User: The target is a lipoyl-binding domain-containing protein from Acidisoma, possibly just one domain of it. Its sequence is: MDIELVMPVLGEEMEEGQMRTWVKSEGDAVEQGEVIAIISTPKLDMDLECPATGFLKTILVDEDETAAIGAVLAIIETEDEDDAEREAPEQDDEA

The starting minibinder, 88 residues long, is: SNASYREYLDPEVAERVRRLVEELAEDPGDEEALQRVIDLYRELARARDYAGAVYLYQRFSVRFGNHSDLFGRFMDANRELAEEIRQQ

Folding the sequences together gives this model.
């Protein structure tokens, strides 16, 4: 399944975040909690941590580009096995 | 400036964030717990506590990245907040 990472609220309405560094490339494997990018604003830097294990499917905001709050930065493709029992277990042994 | 958001993070805000995220993690189906997390995110943004908002975003996204419904609902809330801020 695809996870959209969006720019968090990190400044006032006219501020944007700059994608300072991607430490991963499209197609790279990523792990939950791994730092995958650095975002900068005039006030602070943010190490962007990957929300789930999978791979970096699409980068929508490249290095040195800016993006507004709420813009989609990247798409992570992940397996949803950990939190969704894909197959509802038929382990209700009614019989 | 290149200071990490962590250097501006109020310890009391960080504790509130951790507590609400843990409460949601104990029962991910608790709609009220999710709403409390979202409400705190909006509160922090409106108070211009951007370090707190970023911290909450990071703790939530990493804790619930494998919870597609929770993750999607939070990211939707973030986009709605961003639109609200732009329309002031």
């Amino acid at each position: 399944m695809d996870i959209e990472l969006v720019m968090p609220v990190l400044g006032e309405e006219m501020e944007e975040g700059q994608m300072r560094t991607w430490v991963k490339s499209e197609g790279d494997a990523v792990e939950q909690g791994e730092v995958i990018a650095i975002i900068s604003t005039p006030k602070l830097d943010m190490d962007l941590e990957c929300p789930a294990t999978g791979f970096l499917k699409t980068i929508l905001v490249d290095e040195d580009e800016t993006a507004a709050i709420g813009a989609v930065l990247a798409i992570i493709e992940t397996e949803d096995e950990d939190d969704a029992e894909r197959e509802a277990p038929e382990q209700d042994d009614e019989a | 400036s290149n200071a990490s958001y962590r250097e501006y993070l109020d310890p009391e805000v960080a504790e509130r964030v951790r507590r609400l995220v843990e409460e949601l993690a104990e029962d991910p189906g608790d709609e009220e717990a999710l709403q409390r997390v979202i409400d705190l995110y909006r509160e922090l943004a409106r108070a211009r506590d951007y370090a707190g908002a970023v911290y909450l975003y990071q703790r939530f996204s990493v804790r619930f990245g494998n919870h597609s419904d929770l993750f999607g609902r939070f990211m939707d809330a973030n986009r709605e907040l961003a639109e609200e801020i732009r329309q002031q």

What is the site like?

Expert: It consists mainly of strands and loops, with exposed backbone, hydrophobic residues such as target Val9, Leu10, Met46 and Ile69, and acidic ones such as target Glu12, Asp47 and Glu49. All structures and changes in binding here are predictions rather than measurements.

Each step mutates the incumbent, meaning the best design so far. Residues belong to the binder unless marked as the target's.

User: What happens with Arg6→Asn and Tyr57→Met? Arg6 forms salt bridges with target Asp47 and Glu49, while Tyr57 hydrogen-bonds to target Val6's backbone and rests on target Pro8 and Met46.

Expert: Predicted binding is greatly reduced, and the starting design stays. The variant cannot be placed reliably, so its contacts are unknown. Losing either arginine's charge or tyrosine's ring and hydroxyl could be responsible.

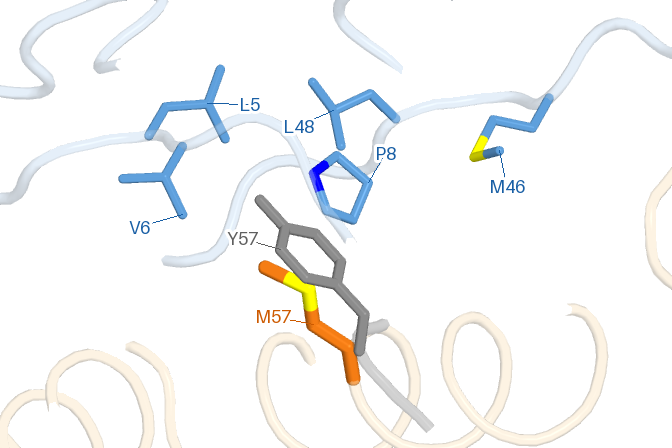
Tyr57→Met, with the old side chain gray, the new one orange, and target residues including Val6, Pro8 and Met46 blue. Here and below, any dashes link polar atoms that lie close in one sampled model; a bond that most other predictions lack is treated as absent in the text.

User: And Phe71→Tyr with Asn78→Tyr? Phe71 lies against target Ile3 and Pro51; Asn78 touches target Val6 and hydrogen-bonds to target Met7's backbone.

Expert: The predicted effect is strongly negative. Tyr71 keeps its packing and adds a hydrogen bond to target Glu4's backbone. Tyr78 meets target Pro8 and bonds to target Val9's backbone, while Tyr41 loses its own bond there. The larger ring at 78 may crowd that loop.

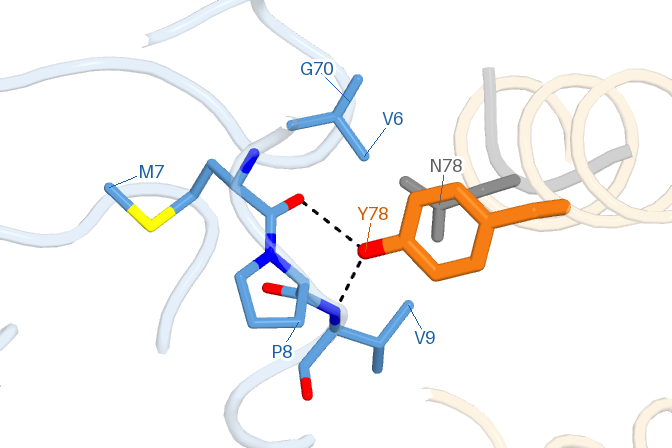
Asn78→Tyr beside target Val6, Met7, Pro8 and Val9.

User: Ser61 grazes target Pro51, and Met75 sits on target Val6. What about Ser61→Ile and Met75→Trp?

Expert: They are expected to reduce affinity. Ile61 makes only glancing contacts, while Trp75 retains target Val6 and hydrogen-bonds to target Glu4's backbone. Contacts elsewhere are both gained and lost, leaving no clear explanation.

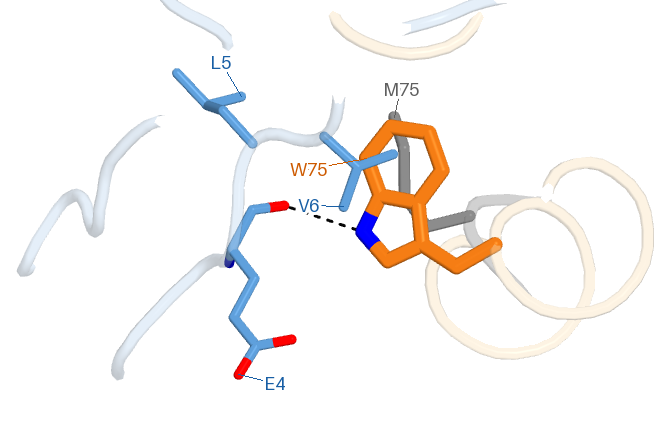
Met75→Trp beside target Glu4, Leu5 and Val6.

User: How do Tyr41→Pro and Arg86→Asn fare? The old residues hydrogen-bond to the backbones of target Val9 and Ile69, respectively, and Tyr41 also leans on that valine.

Expert: Predicted binding is reduced. Neither replacement holds a steady contact, and Ala3 and Tyr5 lose their backbone pairing with target Asp45. Proline may disturb the second helix, and asparagine may be too short to reach its partner.

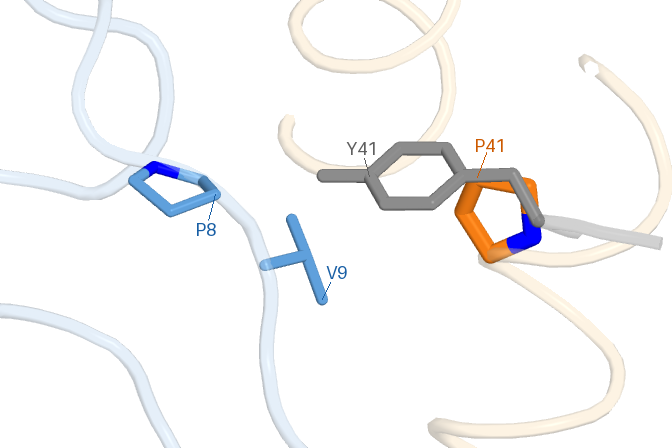
Tyr41→Pro near target Pro8 and Val9.

User: Take Asn2→Ser with Ala82→Tyr. Asn2 only brushes target Asp45, and Ala82 touches target Ile69.

Expert: This pair is predicted to diminish binding sharply. Ser2 hydrogen-bonds to target Asp45 and Tyr82 still meets target Ile69, but Tyr41 and Ala45 no longer pack against target Val9, nor Tyr57 against target Met46. Perhaps the bulk at 82 pries the surfaces apart.

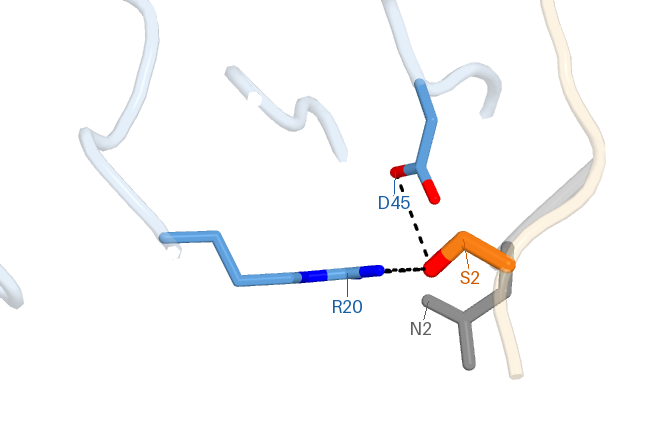
Asn2→Ser near target Arg20 and Asp45.

User: What of Tyr41→Arg and Arg86→Leu, again replacing the side chains that bond to the backbones of target Val9 and Ile69?

Expert: Predicted binding is improved, and both mutations enter the incumbent. Arg41 only skims target Pro8 and Val9, whereas Leu86 settles against target Glu15 and Ile69. Ala45 also gains contact with target Gly11 and a backbone hydrogen bond with target Glu12. Leucine covering a hydrophobic isoleucine is a plausible reason, though this step does not separate the mutations.

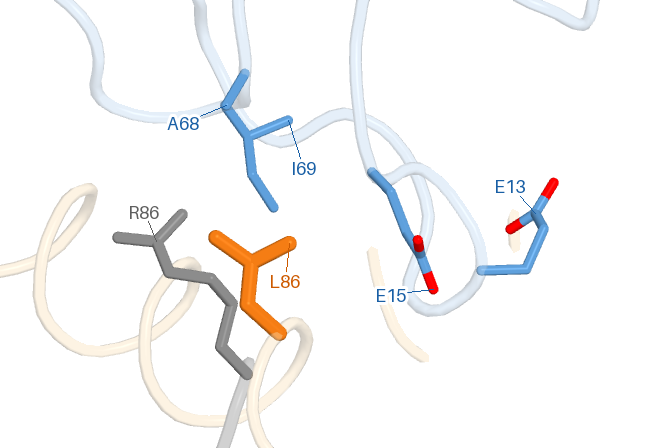
Arg86→Leu beside target Glu15 and Ile69.

User: With Ala45 now against target Gly11 and Glu12, and Asp69 scarcely reaching target Ala84, what do Ala45→Leu and Asp69→Glu do?

Expert: They are expected to reduce affinity greatly, and no dependable arrangement of the complex emerges. Since position 45 approaches the target backbone so closely, leucine probably lacks room.

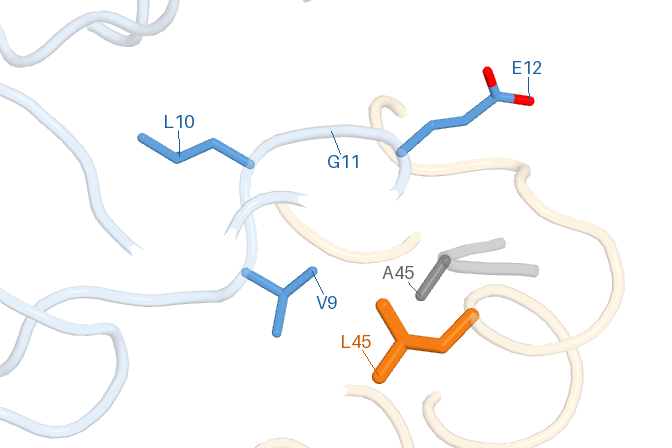
Ala45→Leu beside target Val9, Leu10, Gly11 and Glu12.

User: And Arg41→Tyr with Arg48→Asp? Arg41 skims target Pro8 and Val9; Arg48 forms salt bridges with target Glu12 and Glu13.

Expert: Predicted binding is essentially unchanged, so the incumbent stays. Tyr41 hydrogen-bonds to target Val9's backbone and Asp48 to target Glu12's. Arg46 picks up a salt bridge with target Glu12, which may help offset those lost.

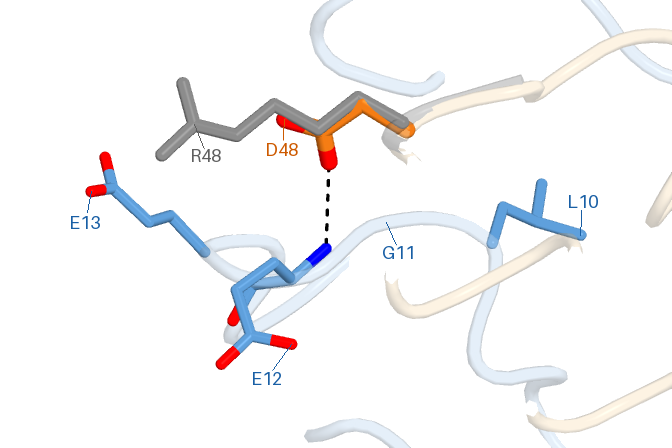
Arg48→Asp near target Glu12 and Glu13.

User: Suppose Arg48→Asp, removing those same bridges, comes with Ile85→Leu. Ile85 contacts target Val9, Glu12 and Ile69.

Expert: The predicted effect is about neutral, and neither is kept. Asp48 pairs with target Lys43, while Leu85 retains target Glu12 and Ile69. Position 48 seems able to find a partner with either charge, and leucine preserves the hydrophobic character at 85.

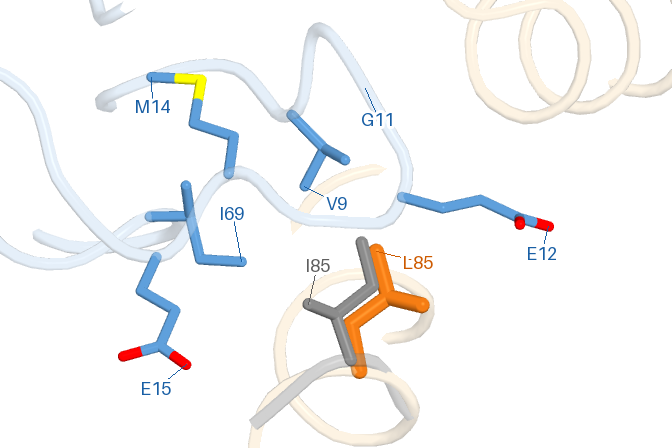
Ile85→Leu among target Val9, Glu12 and Ile69.

User: What about Ser61→Val and Leu86→Asn? Ser61 grazes target Pro51, and Leu86 rests on target Glu15 and Ile69.

Expert: Predicted binding is much reduced. Val61 fits against target Pro51, but Asn86 has no lasting contact, and Ala45 loses its hold on target Gly11 and Glu12. Giving up leucine's packing probably outweighs anything gained at 61.

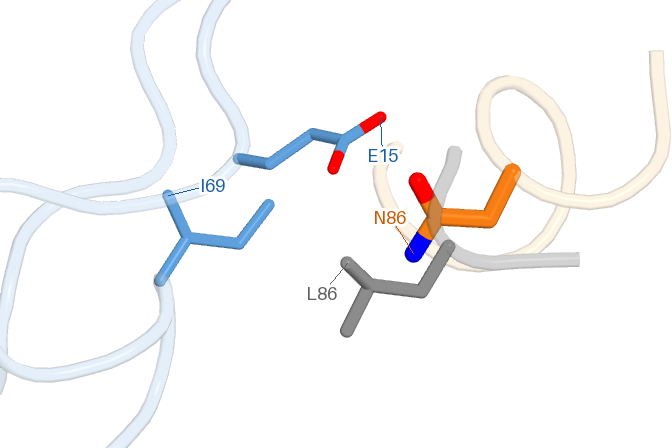
Leu86→Asn near target Glu15 and Ile69.

User: Consider Arg46→Glu with Gln58→Lys. Arg46 hardly reaches target Glu12; Gln58 lies on target Met46 and Glu49 and hydrogen-bonds to the backbones of target Asp47 and Glu49.

Expert: The predicted effect is heavily negative, with no trustworthy placement to inspect. Lysine cannot both donate and accept hydrogen bonds as glutamine does, and Glu46 may be repelled by target Glu12. Either could matter.

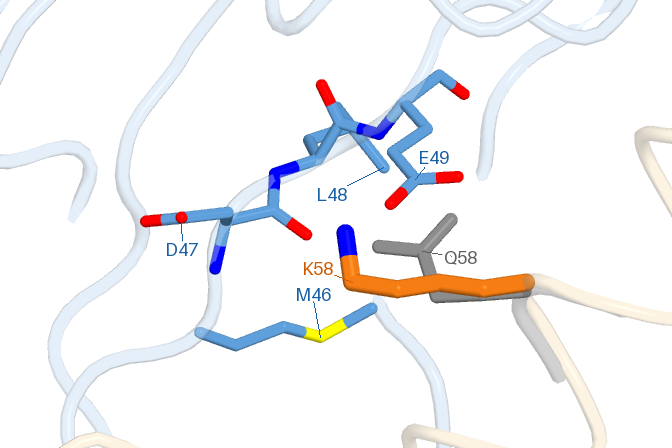
Gln58→Lys, with the variant laid onto the incumbent's pose, beside target Met46, Asp47 and Glu49.

User: Val54 touches target Leu10 and Met46, and Leu86 target Glu15 and Ile69. How do Val54→Ser and Leu86→Glu compare?

Expert: They are predicted to diminish binding substantially. Ser54 keeps target Met46 but loses target Leu10, and Glu86 only brushes target Ile69. Both put polar groups against hydrophobic surface, a likely cost, and target Glu15 may also repel Glu86.

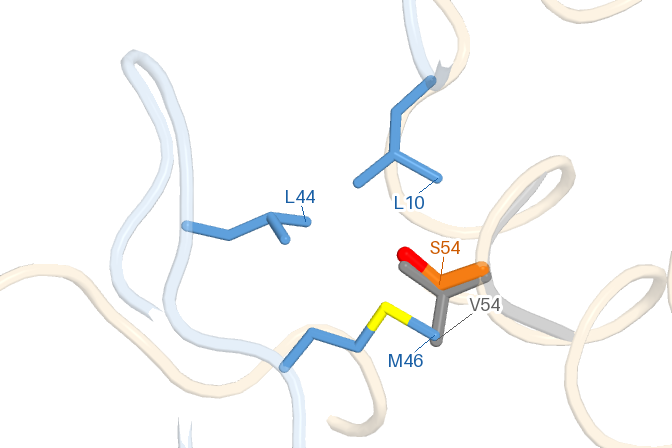
Val54→Ser among target Leu10, Leu44 and Met46.

User: And Arg46→Ala with Leu86→Ser, replacing the faint touch on target Glu12 and the packing against target Glu15 and Ile69?

Expert: Predicted binding is sharply reduced. Neither new residue keeps a stable contact, the binder shifts, and Ala45 parts from target Gly11 and Glu12. This again suggests that 86 needs a hydrophobic side chain, although it never changes alone.

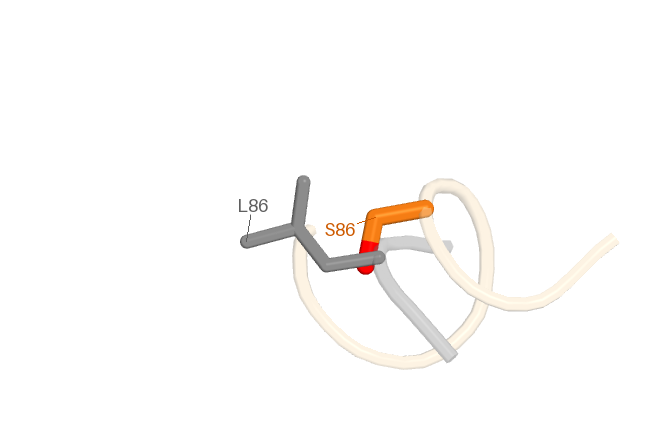
Leu86→Ser, with the old binder laid onto the new pose and no target residue near enough to draw.

User: What do Arg41→Tyr and Val54→Ala give? Arg41 skims target Pro8 and Val9, while Val54 sits on target Leu10 and Met46.

Expert: Together they are expected to enhance affinity, and both carry forward. Tyr41 regains its hydrogen bond to target Val9's backbone, Ala54 keeps both hydrophobic partners, and Tyr5 now reaches target Met46. The restored bond, a closer fit around alanine, or both may account for it.

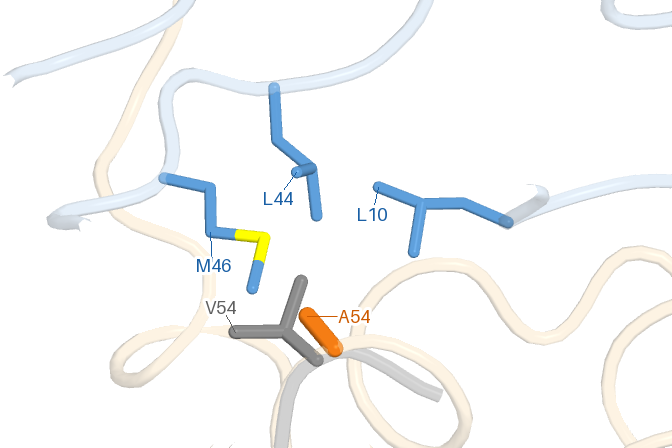
Val54→Ala among target Leu10, Leu44 and Met46.

User: How about Ala45→Lys and Ala54→Phe? Ala45 shares a backbone hydrogen bond with target Glu12, and Ala54 contacts target Leu10 and Met46.

Expert: The predicted effect is large and negative. The binder moves, with Phe54 against target Pro8, Met46 and Leu48, and Lys45 just grazing target Val9 and Gly11. Tyr41 loses its hydrogen bond. One or both replacements are probably too big for the space.

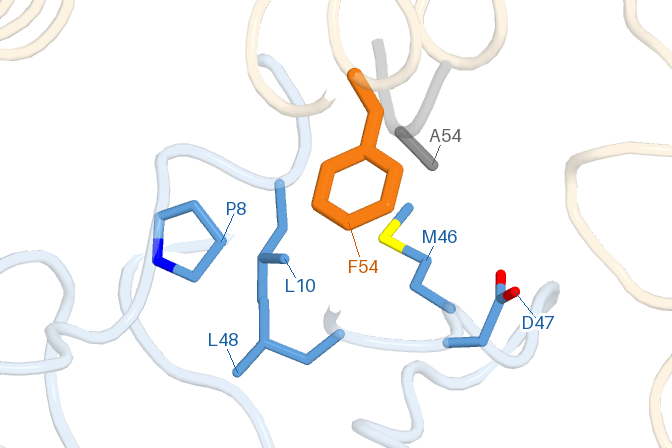
Ala54→Phe among target Pro8, Leu10, Met46 and Leu48.

User: And Ala45→His with Val62→Trp? Ala45 has that bond to target Glu12; Val62 touches target Gln32 and Gly33, with a backbone hydrogen bond to the former.

Expert: This step is expected to reduce affinity severely. His45 lies on target Val9 without the bond to target Glu12, while Trp62 keeps its bond and its contact with target Gly33. Arg6 loses its salt bridge to target Asp47. Crowding at 45 would fit the earlier variants, but tryptophan may contribute.

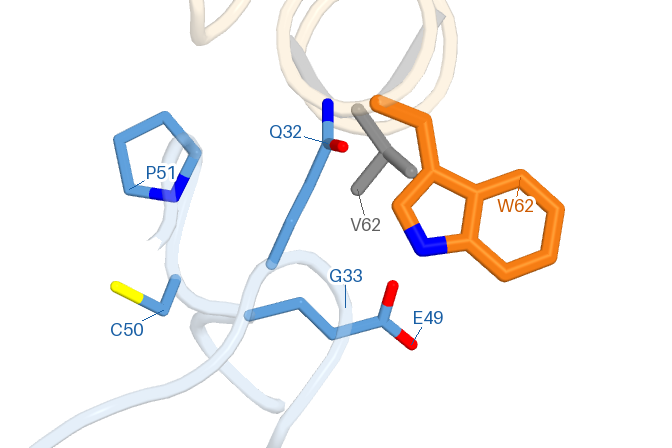
Val62→Trp near target Gln32, Gly33 and Glu49.

User: What follows from Tyr50→Asp and Phe71→Tyr? Tyr50 spreads over target Leu10, Gly11, Glu13, Met14, Thr41, Lys43 and Leu44, hydrogen-bonding to the glutamate. Phe71 rests on target Ile3 and Pro51.

Expert: The pair is predicted to boost binding and joins the incumbent. Asp50 retains target Leu10 and Leu44 and forms a salt bridge with target Lys43. Tyr71 keeps the ring's packing and hydrogen-bonds to target Glu4's backbone. Either new polar contact could explain the gain. Tyr71's presence here also points to Asn78→Tyr as the likelier trouble in their shared step.

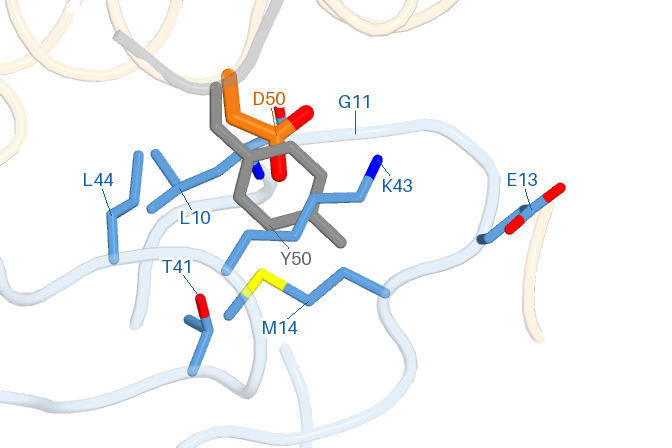
Tyr50→Asp among target Leu10, Glu13, Lys43 and Leu44.

User: Which design is best overall?

Expert: This incumbent, which differs from the start by Tyr50→Asp, Val54→Ala, Phe71→Tyr and Arg86→Leu. Its predicted binding is greatly improved over the start, and its interface is modelled with confidence. Its sequence is: SNASYREYLDPEVAERVRRLVEELAEDPGDEEALQRVIDLYRELARARDDAGAAYLYQRFSVRFGNHSDLYGRFMDANRELAEEILQQ

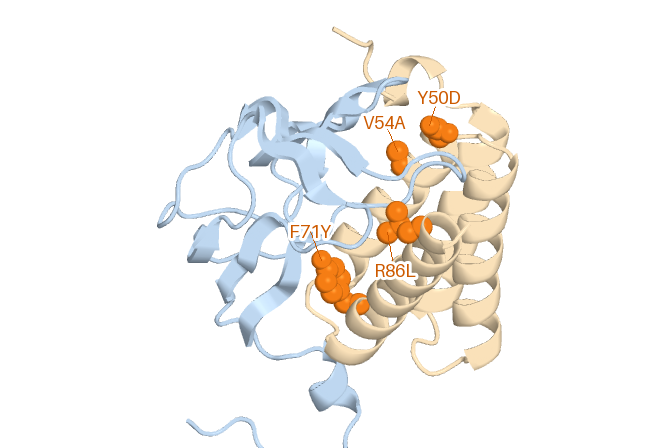
The whole final complex, with the target pale blue, the binder pale orange, and side chains that differ from the start as orange spheres.

User: What does this target want from a binder?

Expert: The predictions favor side chains that hydrogen-bond to its exposed backbone: Tyr41 to target Val9, Tyr57 to target Val6, Tyr71 to target Glu4, Gln58 to target Asp47 and Glu49, and Asn78 to target Met7 and Val9.

They also favor nonpolar residues sized to the gap. Alanine suits position 45, against target Gly11, and position 54, against target Leu10 and Met46, while Ala82, Ile85 and Leu86 cover target Ile69.

Charge appears best matched locally. Although the target is acidic, and Arg6 and Arg48 pair with its carboxylates, Asp50 finds target Lys43, and position 48 seems to tolerate aspartate too.

The predictions argue against bulk at 45, 54, 78 and 82, proline at 41, serine at 54, polar replacements for Leu86, and giving up the contacts of Arg6, Tyr57 or Gln58. Because the mutations come in pairs, each preference is an inference, best supported where it recurs: a small residue at 45 and a hydrophobic one at 86.